How does a protein take hold of a surface made largely of beta strands? Strands offer backbone groups that need precisely placed hydrogen-bond partners, alongside greasy side chains that favor being covered. A binder has to satisfy both in the same small space. We meet this problem in the cyanophage baseplate Pam3 plug gp18 domain-containing protein from Formicincola oecophyllae, and our binder is a nanobody of 116 residues.

The target sequence, which may be one domain of the protein, is: MITIYFEPSQYTAPPFQFSCALAEDNMTVSITWNAAAGRWYFRLQDGSFETLLYRPLIASPVDYDFNLVAGLSASSIVFREATQMFEITP

The starting nanobody is: QVQLQESGGGLVQAGGSLRLSCVASGRISSILQSVWFRQAPGKERKFVAAIFGSSITYAESVKGRFTISRDNAKNTVHLQMNSLKPEDTAVYYCHSSFEGLDDSYWGKGTQVTVSS

A model of the two together, with the target as the first chain:
């Protein structure tokens, strides 16, 4: 499991962004502030930079995994509230 | 397997300086992200500084006083701490993720104590 720390105060421009190897492809994760919704959004892009998913960044509590890429990947990406880390299981 | 080891902590008077190092050893690759955290007794672990690719970020409380840097040849991340204050007293931990590895790692921590 790979863990990546998210520090929201420093990534307004450019966005917080990283690549990760999922089962299906090397993907790009971007976290952006959505001003209209007043919250952070999670974007997943494939190797051709086509957006596969754009959704609210939903945090998981300590005892439950909300998989941000459920239905799109055999891999998992969970954002852990207590640690502010992405937990990536390729 | 990778191991992270912090060093450079100690006791220093307020206004002084320390330089922390986080050395990665074992089956390592290029650093993807490195983060310094600190934890005072009875408090939650707090963000201090991060290096992520070419991006460097700091907690507001340390901006202008602390500098994070990386020596890729030695697989080492440094935290230069200047103008130290008693509120900087904590155990300092490094956390690192590496290109192409399927895990991330924590160091065991190094104590920094700043006396008034």
């Amino acid at each position: 499991m790979i863990t990546i720390y998210f520090e929201p105060s420093q990534y307004t421009a450019p966005p917080f962004q990283f690549s990760c190897a999922l089962a299906e492809d090397n993907m790009t994760v971007s976290i952006t502030w959505n001003a209209a919704a007043g919250r952070w959004y999670f974007r997943l892009q494939d190797g051709s930079f086509e957006t596969l998913l754009y959704r609210p960044l939903i945090a998981s509590p300590v005892d439950y995994d909300f998989n941000l890429v459920a239905g799109l990947s055999a891999s998992s990406i969970v954002f852990r509230e207590a640690t502010q880390m992405f937990e990536i299981t390729p | 397997q990778v191991q992270l080891q912090e060093s450079g902590g100690g006791l220093v008077q307020a206004g002084g300086s320390l330089r922390l190092s986080c050395v990665a050893s074992g089956r390592i690759s290029s650093i993807l992200q490195s983060v310094w955290f600190r934890q005072a007794p009875g408090k939650e672990r707090k963000f201090v500084a991060a290096i992520f690719g070419s991006s460097i970020t700091y907690a507001e409380s340390v901006k202008g006083r602390f500098t994070i840097s990386r020596d890729n040849a030695k697989n080492t991340v440094h935290l230069q701490m200047n103008s130290l204050k008693p509120e900087d007293t904590a155990v300092y931990y490094c956390h690192s993720s590496f290109e192409g590895l399927d895990d991330s790692y924590w160091g065991k921590g190094t104590q920094v104590t700043v006396s008034s």

Every structure and binding outcome here is a computational estimate, and none has been measured. Residues are numbered sequentially along each chain, without antibody numbering.

At the start, the nanobody's CDR3 loop hydrogen-bonds to target M1 and T3, while CDR1 lies against target I4 and Y5. CDR2 reaches target I4, Q10, F16 and F18, and framework aromatics cover target Y5, E7 and M85. In each round, a script makes one replacement in the best design so far, which we call the reference.

## Round 1: S104P

Upon S104P, the complex is predicted to form far less readily. In the reference, this CDR3 serine rests against target T3 and hydrogen-bonds to both its backbone and its side chain. With proline, the nanobody has no reliable placement on the target. Proline lacks both a hydroxyl and a backbone NH, and its ring constrains the chain, any of which could spoil a close approach to a strand.

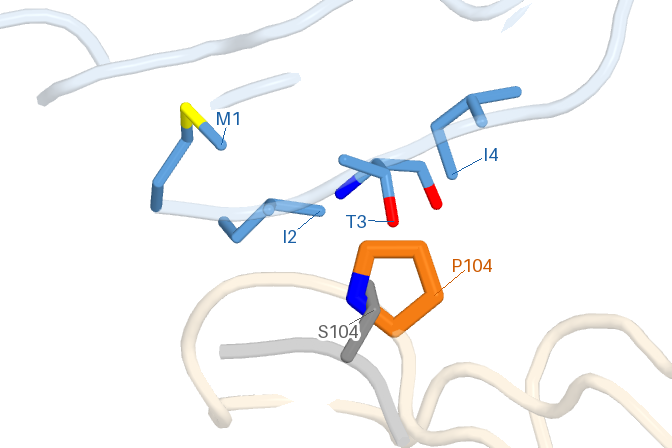
S104P is overlaid on the earlier pose near target M1, I2, T3 and I4, with the old side chain gray, the new one orange and target residues blue. Dashes in these pictures mark polar contacts in a single prediction; only those that persist from model to model count as bonds in the text.

## Round 2: S104G

With S104G in place, the binder is expected to underperform the reference by a wide margin. Again, no convincing complex emerges. Glycine keeps the backbone NH and is too small to crowd anything, so the inference is that serine contributes something of its own, probably its hydroxyl against target T3. Glycine may also loosen the loop.

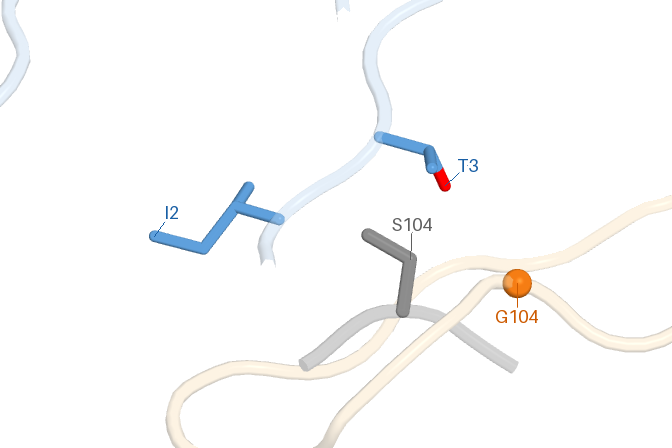
Position 104 is shown for S104G, beside target I2 and T3.

## Round 3: L101Y

The L101Y change hurts predicted binding badly. This CDR3 leucine only grazes target I2, yet the tyrosine variant has no dependable binding arrangement. So faint a contact does not explain the loss, although leucine may help shape the loop.

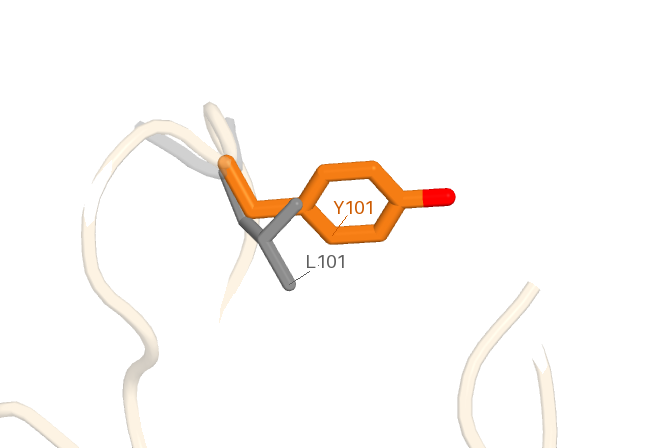
L101Y is shown with no target residue near enough to draw.

## Round 4: F52A

F52A yields a binder that, in the model, grips the target far less firmly than the reference. The CDR2 phenylalanine lies against target I4, F16 and F18, a hydrophobic patch well suited to an aromatic ring. Alanine leaves only a methyl group, and the placement becomes uncertain, presumably because the patch loses its cover.

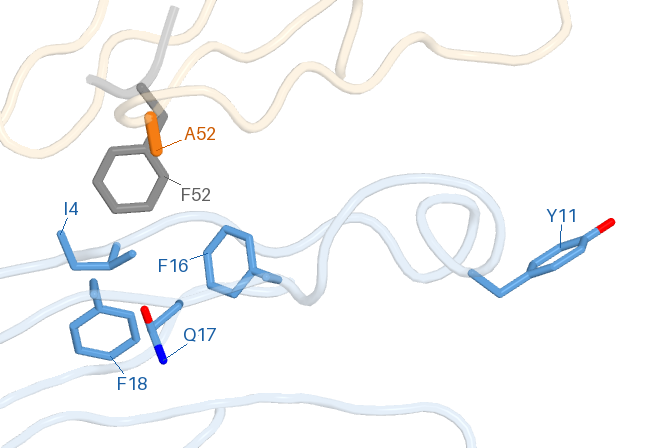
F52A is shown among target I4, Y11, F16, Q17 and F18.

## Round 5: Y58D

Predicted binding after Y58D is about unchanged. At this CDR2 position, the tyrosine's backbone hydrogen-bonds to target Q10, whereas the aspartate makes no lasting target contact. Apparently neither the ring nor that bond carries much weight. A tie does not displace the reference, so we still have our starting design.

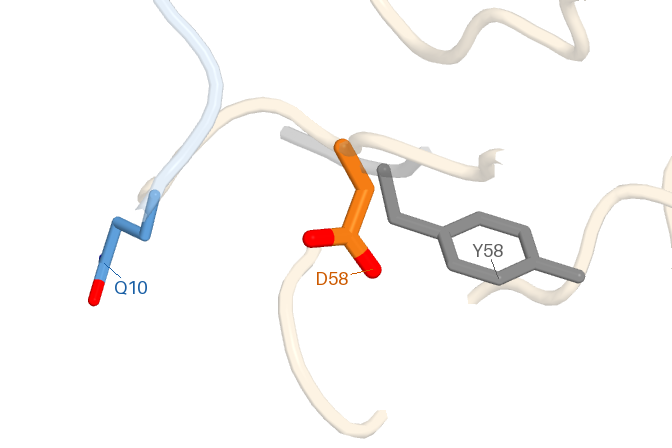
Y58D is shown next to target Q10.

## Round 6: S104L

Upon S104L, the modelled complex forms much less readily. Serine's hydrogen bonds to target T3 give way to a variant with no trustworthy pose. Leucine is bulkier and has no hydroxyl. Taken with proline and glycine, this suggests that the position needs a side chain that is both small and polar.

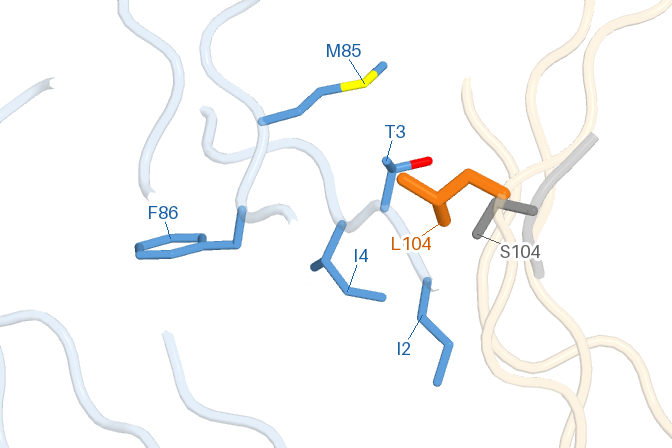
S104L is laid onto the earlier pose, near target I2, T3, I4, M85 and F86.

## Round 7: D102R

With D102R in place, the binder is predicted to outperform the reference. This CDR3 position pairs its backbone with that of target M1 both before and after, and neighboring binder D103 now gains a hydrogen bond to the M1 backbone. Notice that the charge reverses without any salt bridge to the target appearing. Arginine may instead help by settling the loop against the start of the strand. We carry D102R forward in the new reference.

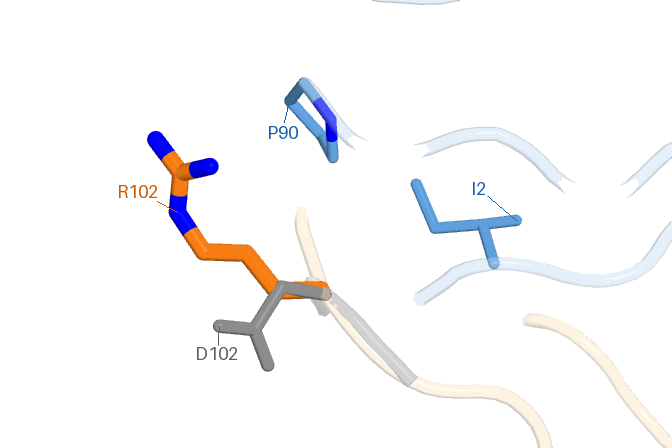
D102R is shown with target I2 and P90.

## Round 8: Q33L

The Q33L change is computed to hurt binding severely. The CDR1 glutamine lies against target I4 and Y5 and hydrogen-bonds to the Y5 backbone. Leucine cannot make that side-chain bond, and the nanobody adopts a different pose, with L33 against target I58, Y64 and F66. The glutamine's amide probably helps hold the original alignment, and the new hydrophobic contacts do not compensate.

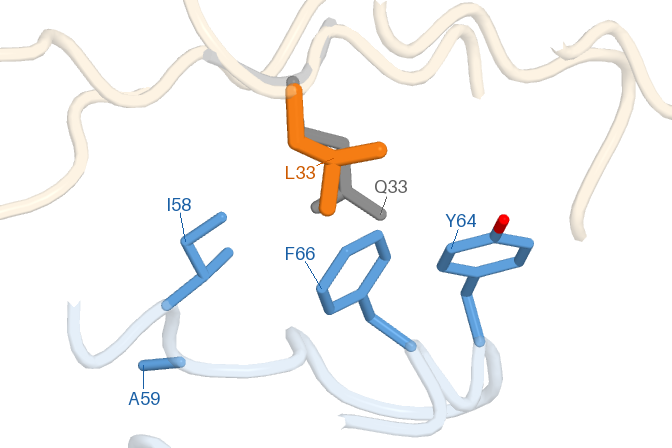
Q33L is shown near target I58, A59, Y64 and F66, with the old binder laid onto the new pose.

## Round 9: S104L with R102 present

S104L again yields a binder expected to grip far less firmly, this time compared with the reference carrying R102. Serine's bonding to target T3 is forfeited, and no credible pose results. The nearby arginine evidently does not make leucine acceptable.

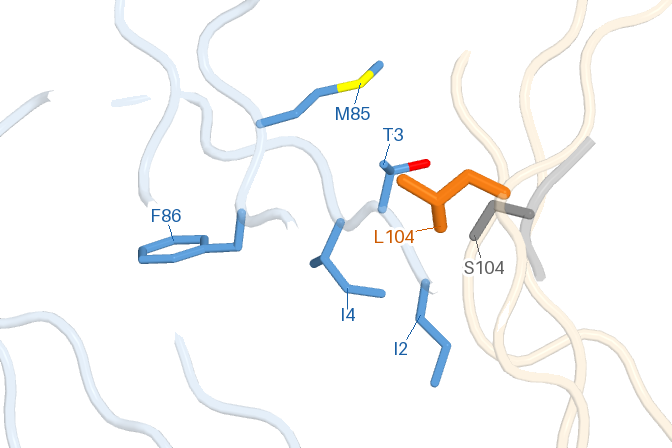
S104L is superimposed on the preceding design's pose, beside target I2, T3, I4, M85 and F86.

## Round 10: V35Q

Binding after V35Q is greatly reduced, according to the prediction. The CDR1 valine sits against the aromatic target residue Y5, while the glutamine variant finds no settled position. A longer, polar side chain plausibly fits poorly where a compact hydrophobic one meets the tyrosine, though this round cannot separate size from polarity.

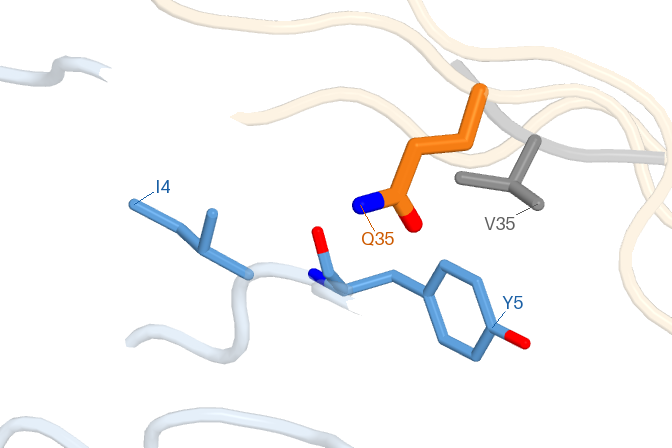
V35Q is shown beside target I4 and Y5.

## Round 11: S97E

Upon S97E, the complex is expected to form far less readily. This CDR3 serine hydrogen-bonds to the backbone of target T3, and with glutamate the complex is no longer well defined. Glutamate adds length and a negative charge close to the strand, and either could be hard to accommodate, so we cannot simply blame the missing bond.

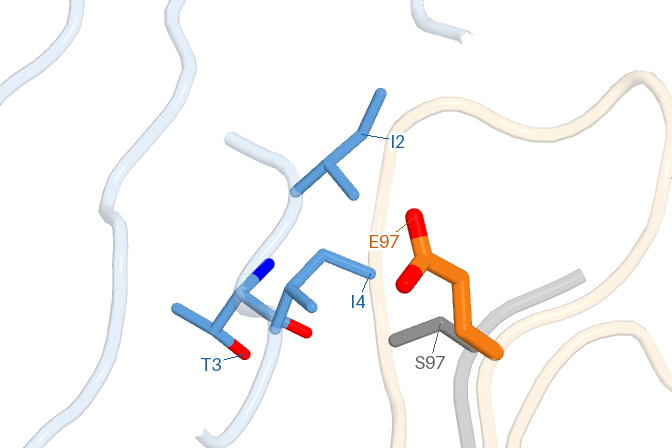
S97E is overlaid on the earlier pose, alongside target I2, T3 and I4.

## Round 12: L32Q

With L32Q in place, the modelled binder outperforms the reference. In CDR1, leucine's hydrophobic contact with target I4 is exchanged for a glutamine hydrogen bond to the backbone of target S19. The amide seems to earn more by reaching another strand than leucine did by covering I4. Meanwhile, binder S97 loses its bond to target T3, so that bond is dispensable here. The reference now carries L32Q and D102R.

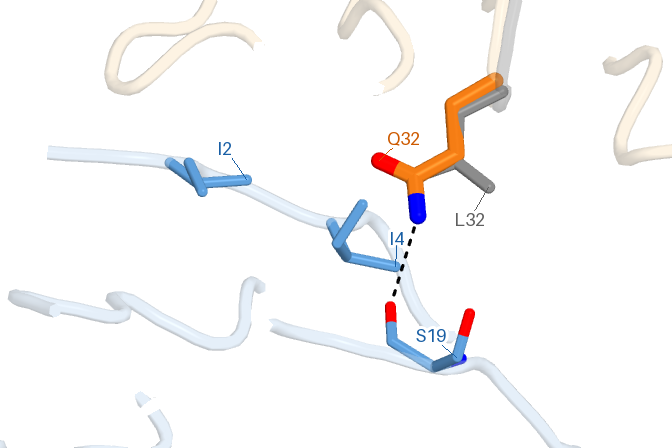
L32Q is shown with target I2, I4 and S19.

## Round 13: D103L

The D103L change hurts computed binding a great deal. The CDR3 aspartate hydrogen-bonds to the backbone of target M1, whereas leucine merely brushes M1 and I2. The replacement removes that bond and also puts a larger, greasy group beside the polar end of the target chain. This round alone cannot tell us which matters.

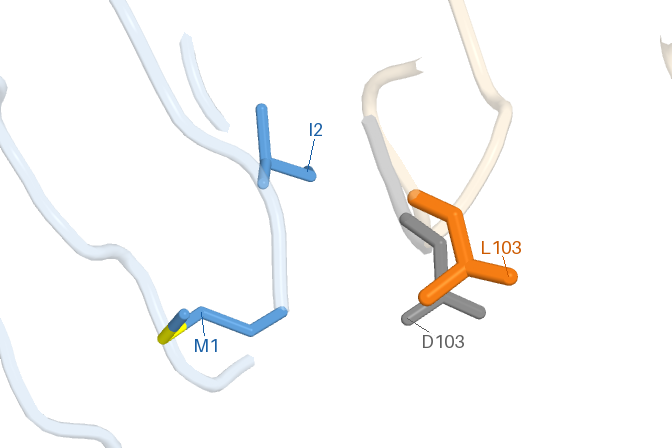
D103L is shown next to target M1 and I2.

## Round 14: F52I

F52I yields a binder with a much weaker predicted grip than the reference. Phenylalanine's contacts with target I4, F16 and F18 give way to an uncertain placement, as they did with alanine. Isoleucine is substantial and hydrophobic, so greasiness alone seems insufficient. The patch probably needs the reach and flat face of the ring.

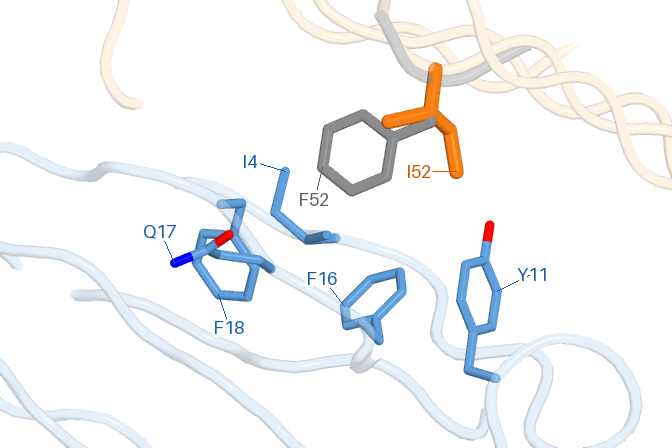
F52I is laid onto the earlier pose, among target I4, Y11, F16, Q17 and F18.

## Round 15: D103S

Computed binding after D103S is essentially unchanged. Like leucine, serine loses the hydrogen bond to target M1 and only skims M1 and I2. That comparison is useful: neither the bond nor the negative charge appears essential, and leucine's penalty more likely comes from its bulk or hydrophobicity. The reference keeps D103.

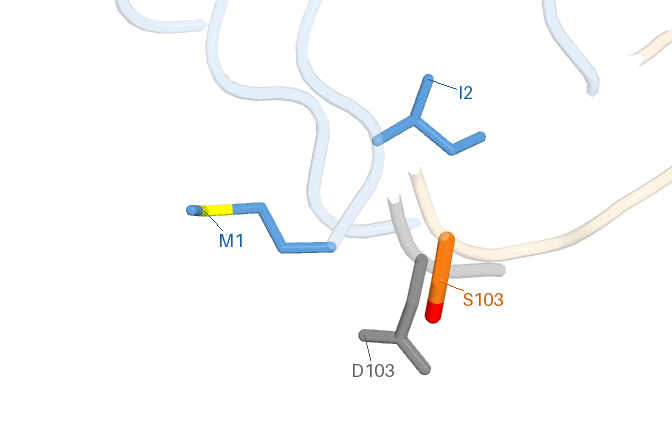
D103S is shown beside target M1 and I2.

## Round 16: S104T

Upon S104T, the predicted complex forms much less readily. In the current reference, binder S104 pairs backbone to backbone with target M1, hydrogen-bonds to the T3 backbone and rests against T3. Threonine keeps those T3 contacts and also presses on target I2, but the M1 pairing disappears. Its extra methyl may push the loop out of alignment. Across all the variants here, the position seems to need serine's hydroxyl and its small size together.

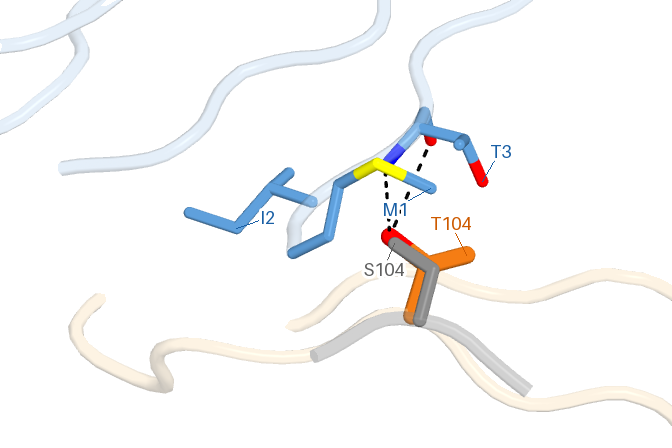
S104T is shown against target M1, I2 and T3.

## Round 17: V35L

With V35L in place, the binder falls far short of the reference in the prediction. Leucine keeps valine's contact with target Y5 and reaches M85 as well. But look farther along the interface: binder F47 loses target E7, and binder F52 loses target I4. The longer side chain may act as a wedge. Since glutamine also fares poorly, compactness looks important at this position.

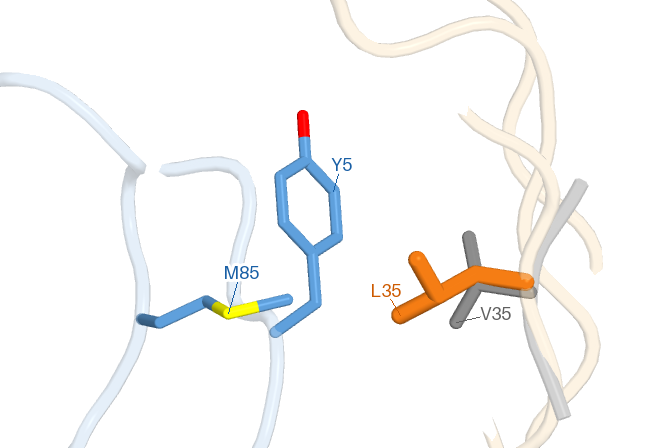
V35L is shown with target Y5 and M85.

## Round 18: Q33Y

The Q33Y change is predicted to hurt binding heavily. Glutamine lies against target Y5 and hydrogen-bonds to its backbone, while the tyrosine variant has no reliable pose. Tyrosine can form hydrogen bonds too, but its hydroxyl sits at the end of a large, rigid ring. Together with leucine, it suggests that this spot needs a slender side chain able to bring a polar group to the strand.

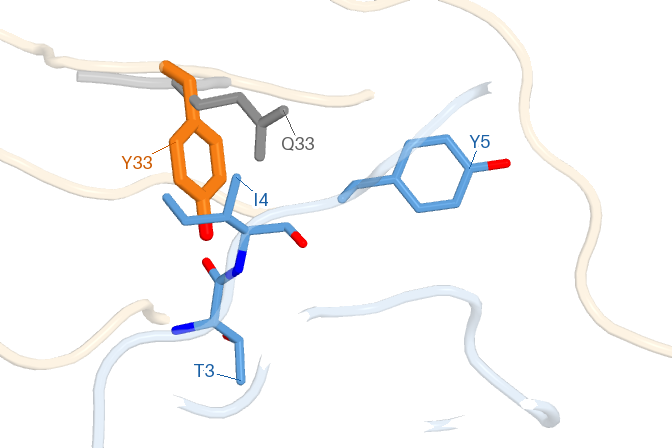
Q33Y is overlaid on the earlier pose, near target T3, I4 and Y5.

## Round 19: E99Y

E99Y yields a binder that is predicted to grip the target more firmly than the reference. The CDR3 glutamate has no persistent target contact, and the tyrosine only lightly touches target S19. That contact does little to explain the gain, which might come from removing a charge or steadying the loop. E99Y is kept.

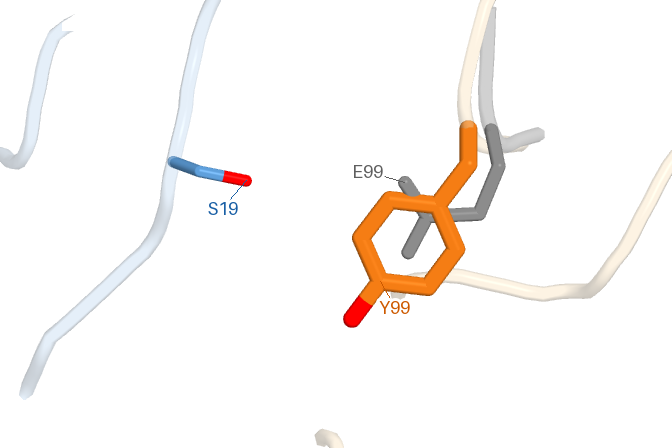
E99Y is shown near target S19.

## What this target wants

The best design overall combines L32Q, E99Y and D102R. Its predicted binding is far better than that of the starting nanobody, although its modelled interface is only moderately certain.

Its sequence is: QVQLQESGGGLVQAGGSLRLSCVASGRISSIQQSVWFRQAPGKERKFVAAIFGSSITYAESVKGRFTISRDNAKNTVHLQMNSLKPEDTAVYYCHSSFYGLRDSYWGKGTQVTVSS

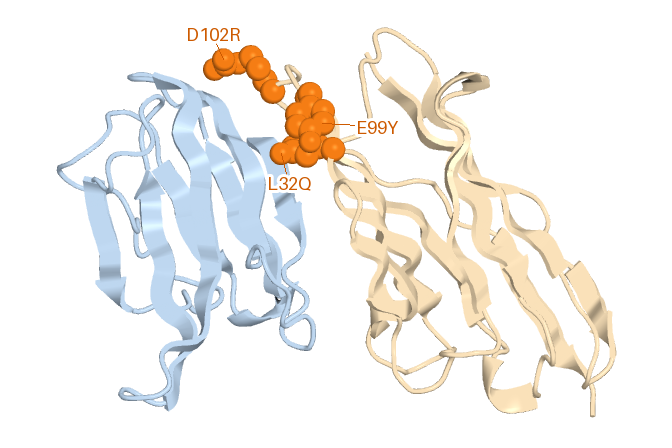
The whole final complex is shown with the target pale blue, the binder pale orange and the side chains at L32Q, E99Y and D102R as orange spheres.

The predictions favor a binder that follows the target's first strand closely and satisfies its backbone. Binder S104 supplies a small hydroxyl-bearing side chain at target T3, while the backbones of S104 and R102 pair with target M1. Binder Q33 brings an amide to the backbone of target Y5, and Q32 does the same on another strand, at S19.

For the hydrophobic surface, the predictions favor a match in shape: an aromatic F52 over target I4, F16 and F18, and a compact V35 against target Y5. Binder F37, F47, H95 and W106 complete the cover over target T3, Y5, E7 and M85, though their importance is untested.

There is more freedom toward the edges. Binder position 58 tolerates aspartate, and 103 accepts aspartate or serine. Arginine at 102 and tyrosine at 99 are preferred to the original acids, for reasons the contacts only partly reveal.

The predictions argue against extra bulk at binder positions 35 and 104, proline or glycine at 104, and smaller aliphatic side chains at 52. They also disfavor leucine or tyrosine at 33, glutamate at 97, tyrosine at 101 and leucine at 103. On this surface, an added contact appears worthwhile only when the strand pairing and the aromatic packing around it stay in place.